An aspartate in a loop just ahead of a helix was the most distinctive residue of this site on the bacterial circadian clock protein KaiB. The binder was an antibody Fv, with a heavy chain (HC) and a light chain (LC), each numbered sequentially. Everything said here about structures and binding comes from computed predictions, not measurements.

KaiB target: MSRYRFTLFVAGDTARSQRAYASLRRICRERLGDEFEIELVDVVSEPEKAEAHRILTTPTVLKEHPEPRRRITGDLSDATRVMAALGMEPGWPDLLHPA

Starting Fv: VH: EVQLQESGPSLVKPSQTLSLTCSVTGDSVTKLDGSWIRKFPGNKLEYMGYIDSEGDPSYHPSLKSRISITRDTSKNQYYLQLNSVTTEDTATYYCASNFYQVWGAGTTVTVSS VL: DIVLTQSPATLSVTPGDSVSLSCRASQSDVEFFHWYQQKSHESPRLLIKYVSQLHSGIPSRFSGSGSGTDFTLSINSVETEDFGMYFCQQKLVEFTTFGGGTKLEIK

Predicted starting complex, target first:
């Protein structure tokens, strides 16, 4: 089963980093239930990962899967903004059920 | 290299205010979160609270009525103020940076008559 | 509040033994989860960060694992310098909680 996959880039173990994770996880649970994964990357600990993805500011979320890949940077507290940027907009339930 | 060092009195009398300073070198407090943690004589650790990079503090609920965490960006220091201390506040006090996940050496404070 | 429960409270071992220390969180999805060592008269020393990442300068005999509510610190072949207190720590939505600690002592 393909699951949604996200990478969250943060800088250090700060309140800002924790809020970013909490916001993303909440949005994902509300929209996707349990069908997602979030990989956490601390750019202070792993600067080469940030460079490889051209991460210039934190927090930054990448939606890695499914296609298309998406990105949002900055405050993740506005669920509507985050869902729009990541292609997760609220709307009709998934009415397309390929068998 | 970021370093933190606590300073302040080693003895405080009950009902007084405990005031501690955390001096930071190697980076600016305007970039960092500053945290205060204490270790009681039973080897129990308590997270007291923090001040974020914007200067906004947050405190453990059990201490909220008597704690203040502040900073001075020109001196690159954090401060802890704990009012109305009792012997139960005897502990080793540490400051830490959450951004770099480093701690100071700690300072032991005894609250006694 | 999140409660971290460490076990055992005390672990007595001979140098060379391999050991595991347990920490259970009262809530799941605790990604900001760290392990500290504290020896007598020293400040806490970060060992493992974000569940399983070895902190710079920490010997590779230390490792961390876990998910959900169950986390483990493993020490492969304990050395005499490893005796002391071990604390787990987590942060979630501006709350930081420490476990009660595990004392690793010589048998």
């Amino acid at each position: 089963m393909s699951r949604y996959r996200f990478t969250l880039f943060v800088a250090g173990d700060t309140a800002r980093s924790q809020r970013a994770y909490a916001s993303l996880r909440r949005i994902c649970r509300e929209r996707l239930g349990d069908e997602f994964e979030i990989e956490l990357v601390d750019v202070v600990s792993e600067p080469e990962k940030a460079e490889a993805h051209r991460i210039l500011t934190t927090p930054t979320v990448l939606k890695e899967h499914p296609e298309p890949r998406r990105r949002i940077t900055g405050d993740l507290s506005d669920a509507t903004r985050v869902m729009a940027a990541l292609g997760m907009e609220p709307g009709w339930p998934d009415l397309l059920h390929p068998a | 290299e970021v370093q933190l060092q606590e300073s302040g009195p080693s003895l405080v009398k009950p009902s007084q205010t405990l005031s501690l300073t955390c001096s930071v070198t190697g980076d600016s407090v305007t970039k960092l979160d500053g945290s205060w943690i204490r270790k009681f004589p039973g080897n129990k650790l308590e997270y007291m609270g923090y001040i974020d990079s914007e200067g906004d503090p947050s405190y453990h609920p059990s201490l909220k009525s008597r704690i203040s965490i502040t900073r001075d960006t020109s001196k690159n220091q954090y401060y802890l103020q704990l009012n109305s201390v009792t012997t139960e506040d005897t502990a080793t006090y540490y400051c830490a940076s959450n951004f770099y996940q480093v701690w100071g050496a700690g300072t032991t404070v005894t609250v006694s008559s | 509040d999140i409660v971290l429960t460490q076990s055992p409270a005390t672990l007595s071992v001979t140098p060379g033994d391999s050991v595991s220390l347990s920490c259970r969180a009262s809530q799941s999805d605790v990604e900001f989860f760290h392990w500290y060592q504290q020896k007598s008269h020293e400040s806490p020393r970060l060992l493992i960060k974000y569940v399983s990442q070895l902190h710079s300068g920490i010997p590779s005999r230390f490792s961390g694992s876990g998910s959900g509510t169950d986390f483990t610190l493993s020490i492969n072949s304990v050395e005499t310098e490893d005796f002391g207190m071990y604390f787990c720590q987590q942060k979630l939505v501006e709350f930081t909680t420490f476990g009660g600690g595990t004392k690793l002592e010589i048998k």

Binder residues carry HC or LC throughout, and unlabelled ones belong to KaiB. In the starting model the aspartate, D13, formed a salt bridge with LC K91 and a hydrogen bond with LC H34, while its backbone bonded to HC N98, LC Y50 and LC K91. On one side, the heavy chain covered A11, T14, A15 and V44. On the other, the light chain lay along the helix at S17, Q18, Y21 and R25 and reached strand residues L40 and D42. This design was the first baseline, the best so far, on which each mutant was built and against which it was judged.

HC D33S/LC Y50H made predicted binding far weaker. HC D33, in CDR-H1, had rested on T14 and hydrogen-bonded to the backbone of A15. LC Y50, in CDR-L2, had lain against L40 and D42 and bonded to both D42 and the D13 backbone. Shorter side chains may have fallen short of these partners, but the mutant could not be placed reliably, and neither edit could be singled out.

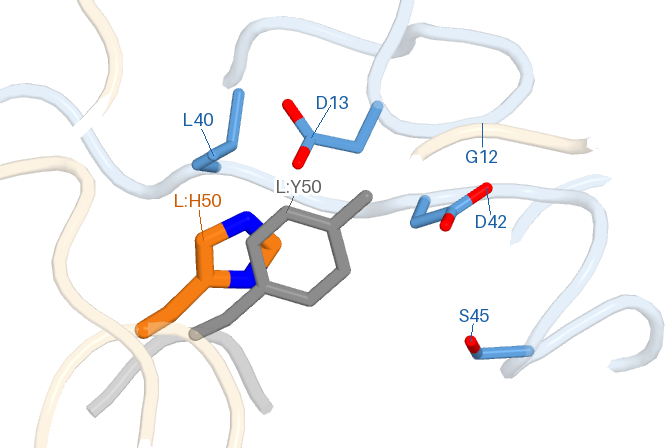
LC Y50H is laid onto the baseline pose near D13, L40 and D42, with the old side chain gray, the new one orange and target residues blue. Only one of the repeated predictions is pictured each time, with dashes for its possible hydrogen bonds; the text goes by what most predictions agree on, which may be fewer bonds.

With LC L92M, predicted binding was essentially unchanged. The leucine, in CDR-L3, had only grazed Q18, and methionine did the same. Exchanging one hydrophobic side chain for another at the rim apparently mattered little, and the edit was not kept.

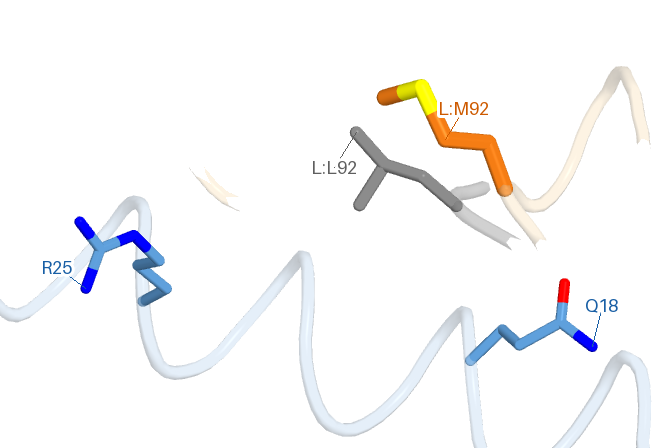
LC L92M is shown with Q18 and R25.

The HC D33I/LC Y50Q mutant was far less likely to bind, by the model. Isoleucine has no side-chain group to bond with the A15 backbone, and glutamine, though polar, lacks the flat ring that had covered L40. Either loss could have mattered, but no trustworthy pose emerged to show which.

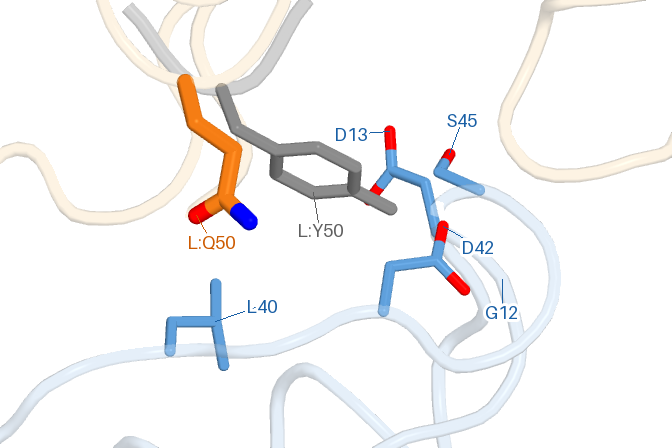
LC Y50Q is laid onto the baseline pose beside D13, L40 and D42.

Predicted binding fell sharply with HC N98K/F99M, in CDR-H3. HC N98 had made a backbone-to-backbone hydrogen bond with D13 and touched T14, while HC F99 had covered A11, T14 and V44. The model found no convincing arrangement for the mutant. A backbone bond needs no particular side chain but does need the loop held in place, and this pair of edits may have shifted it.

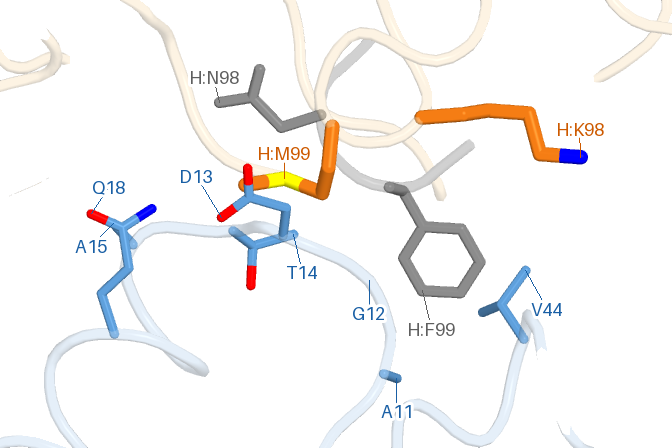
HC N98K/F99M is laid onto the baseline pose near A11, D13, T14 and V44.

HC D33V/F99Y gave weaker predicted binding. The valine only brushed T14 and made no bond to A15, while the tyrosine kept A11 and V44 but let go of T14. LC Y50 also lost its bond to the D13 backbone. A looser hold on the stretch from D13 to A15 was a plausible cause, though the two edits could not be separated.

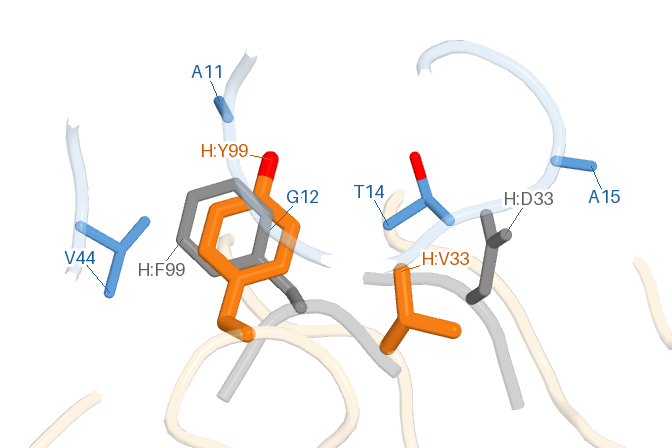
HC D33V/F99Y is shown with A11, T14, A15 and V44.

LC F32W/L92Q left the design about as likely to bind, by the model. In CDR-L1, tryptophan met the same residues as phenylalanine had: D13, S17, Q18, Y21 and L40. The glutamine, like the leucine, hardly reached Q18. LC E31 gained a salt bridge with R25, while LC Y50 lost its bond to the D13 backbone. The larger ring seemed to fit without adding anything, and the baseline stood.

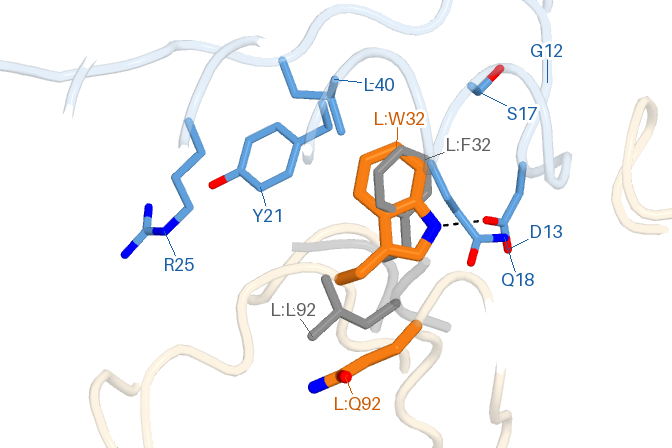
LC F32W/L92Q is shown with D13, S17, Q18, Y21 and L40.

LC K91S strengthened predicted binding and became the new baseline. The CDR-L3 lysine had formed a salt bridge with D13, bonded to its backbone and pressed against both D13 and Q18. Serine replaced all this with a hydrogen bond to D13. A salt bridge is not automatically a gain, because burying a long, charged side chain costs both hydration and freedom of movement. A small hydroxyl may have satisfied the aspartate more cheaply.

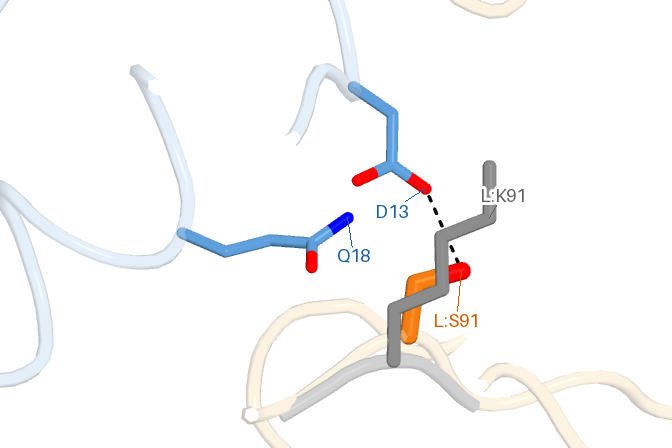
LC K91S is shown with D13 and Q18.

HC F99K made no real difference to predicted binding and was not adopted. Where phenylalanine had spanned A11, T14 and V44, lysine touched only V44. Those ring contacts therefore seemed dispensable, perhaps because the lysine's hydrocarbon stem supplied enough packing.

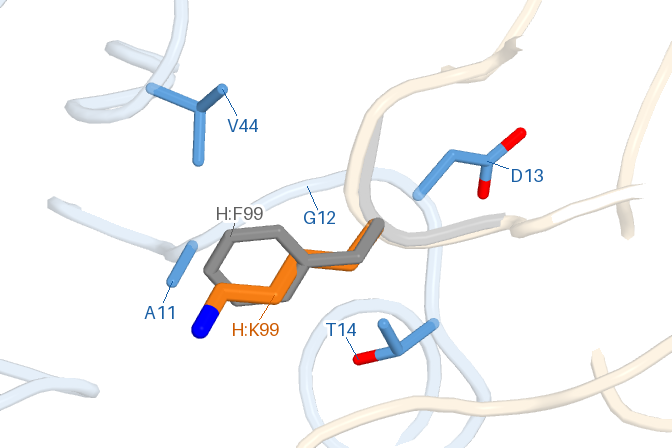
HC F99K is shown with A11, T14 and V44.

By the model, HC N98D/LC Y50A was much less likely to bind. The aspartate kept the asparagine's backbone bond to D13 and its contact with T14. The alanine made no lasting contact, giving up the tyrosine's packing on L40 and D42 and its bond to D42. LC K49 picked up a salt bridge with D42 but left S45, HC D33 lost its bond to A15, and HC F99 came off T14. The missing ring was an obvious suspect, but a new negative charge near D13 could also have hurt.

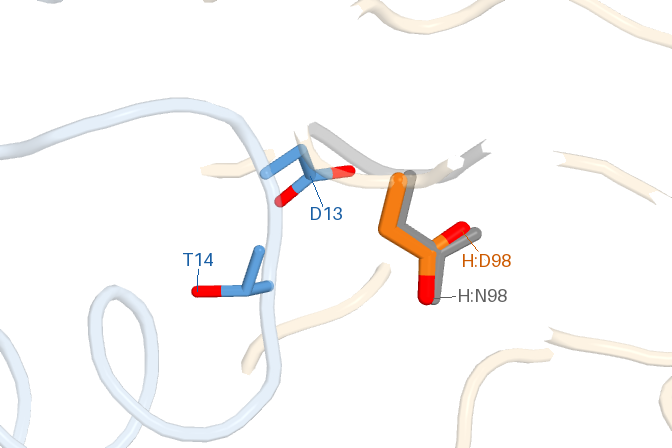
HC N98D is shown with D13 and T14.

The combination HC F99K/LC L92S had stronger predicted binding, and both edits entered the baseline. This time the lysine lay against T14, leaving A11 and V44, and the serine skimmed Q18 as the leucine had. Its neighbours LC S91 and LC V93 now packed against Q18. LC Q53 traded a bond to the L40 backbone for one to E46, and HC Q101 lost contact with D13. Since HC F99K alone had been neutral, the gain pointed to LC L92S or to the pairing. A smaller residue may have let CDR-L3 settle against the helix.

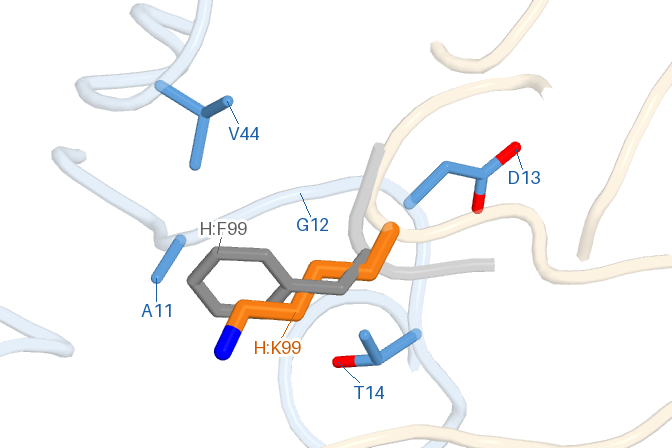
HC F99K is shown with A11, T14 and V44.

Predicted binding weakened with LC F32L. Leucine still reached Q18, Y21 and L40, but not D13 or S17. LC Y50 lost its bonds to D42 and the D13 backbone, and LC Q53 lost its bond to E46. New packing by HC N98 on T14, and by HC Q101 and LC H34 on D13, did not compensate. Leucine probably filled too little of a space that both phenylalanine and tryptophan had spanned.

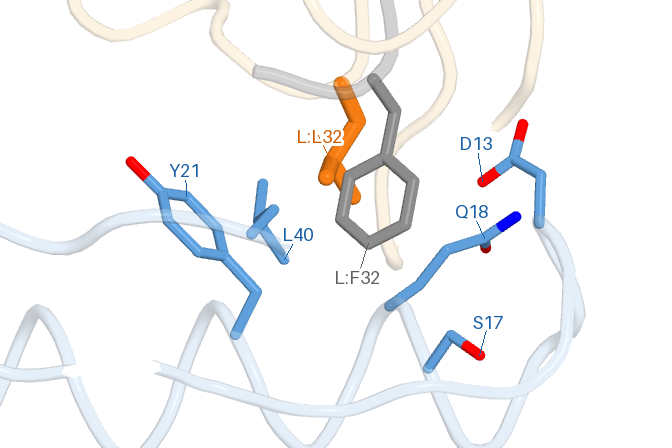
LC F32L is shown with D13, S17, Q18, Y21 and L40.

LC F32Y made the design far less likely to bind, by the model. With no dependable pose, there were no new contacts to explain it. The edit added only a hydroxyl to the ring that had sat among D13, S17, Q18, Y21 and L40. Tryptophan had been tolerated in an earlier background, so bulk alone was an unlikely cause. A polar group at the ring's tip may have had neither room nor a partner.

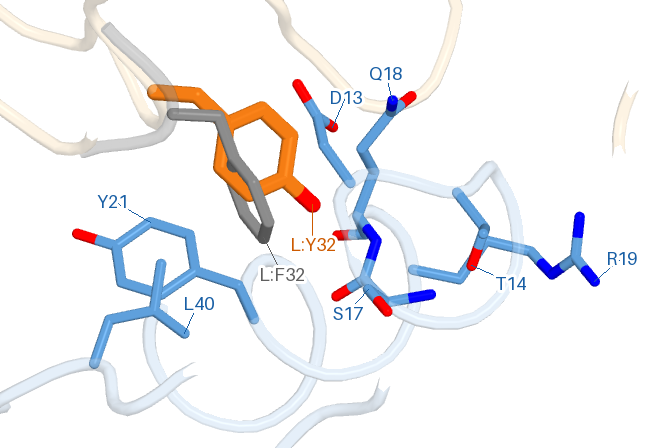
LC F32Y is laid onto the baseline pose among D13, S17, Q18, Y21 and L40.

With LC E31P, predicted binding was stronger, and the edit was carried forward. The CDR-L1 glutamate had rested on Y21, and proline kept that contact while adding L40. A compact, nonpolar ring probably suited this hydrophobic patch better than a carboxylate did. Proline may also have stiffened the loop next to LC F32.

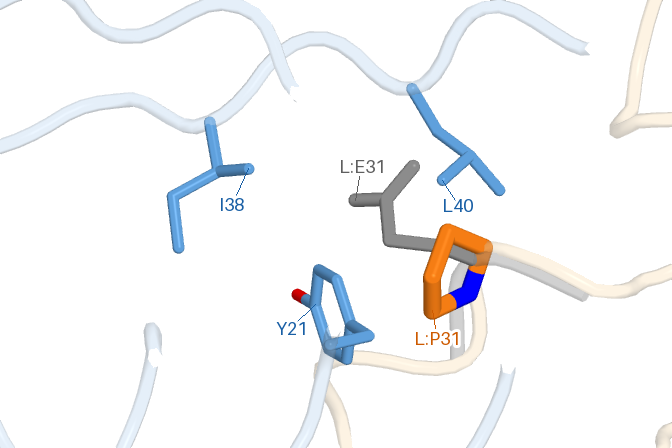
LC E31P is shown with Y21, I38 and L40.

LC S91E weakened predicted binding greatly. Serine had hydrogen-bonded to D13 and nestled against Q18, whereas the mutant gave no credible pose. Glutamate would have put a negative charge beside that of D13. Repulsion was the natural inference, since positive lysine and neutral serine had both been accommodated here.

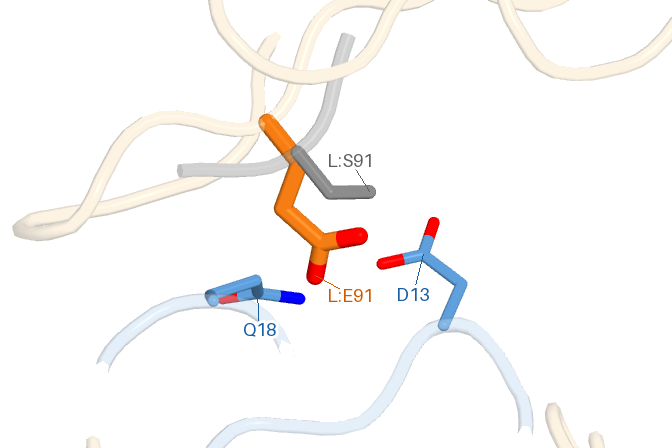
LC S91E is laid onto the baseline pose beside D13 and Q18.

The LC P31W mutant was much less likely to bind, by the model. Tryptophan packed on Y21 and even hydrogen-bonded to it, but lost the proline's contact with L40. Glutamate had also missed L40, so that loss hardly explained so large a drop. The bulky ring may have fitted poorly, with any stiffening from proline gone as well.

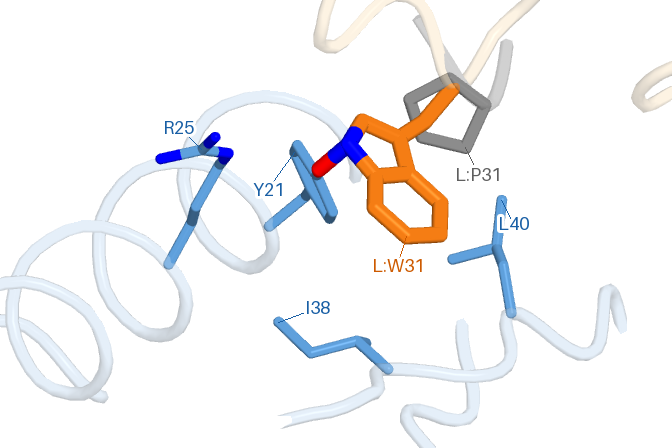
LC P31W is shown with Y21, R25 and L40.

The best design overall carried HC F99K and LC E31P/K91S/L92S. Its predicted binding was far stronger than that of the starting Fv, and its interface was modelled with confidence.

Final Fv: VH: EVQLQESGPSLVKPSQTLSLTCSVTGDSVTKLDGSWIRKFPGNKLEYMGYIDSEGDPSYHPSLKSRISITRDTSKNQYYLQLNSVTTEDTATYYCASNKYQVWGAGTTVTVSS VL: DIVLTQSPATLSVTPGDSVSLSCRASQSDVPFFHWYQQKSHESPRLLIKYVSQLHSGIPSRFSGSGSGTDFTLSINSVETEDFGMYFCQQSSVEFTTFGGGTKLEIK

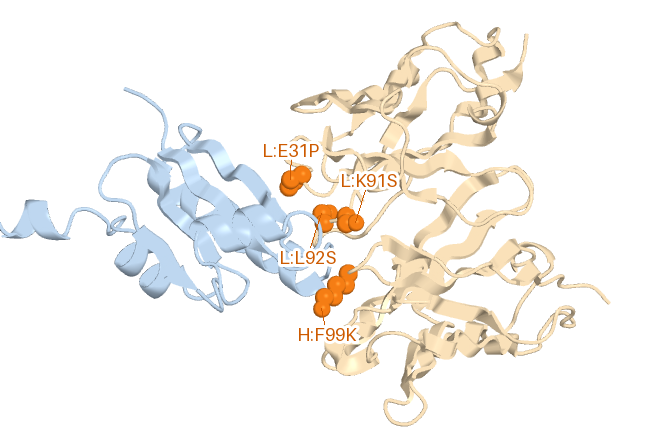
The final complex is shown with KaiB pale blue, the Fv pale orange and the side chains that differ from the start as orange spheres.

For this site, the predictions favored surrounding D13 with hydrogen-bonding partners: LC H34, LC Y50 and a small, neutral serine at LC 91. Between the helix and L40 they favored phenylalanine at LC 32, with tryptophan apparently tolerated, and a compact proline at LC 31 against Y21 and L40. They also supported keeping LC Y50 on L40 and D42, and HC D33 on T14 and the A15 backbone, although these residues and HC N98 were only ever changed in double mutants. HC 99 and LC 92 were more forgiving, and lysine with serine was the preferred pair. The choices to avoid were an acid at LC 91, leucine or tyrosine at LC 32, and a bulky tryptophan at LC 31.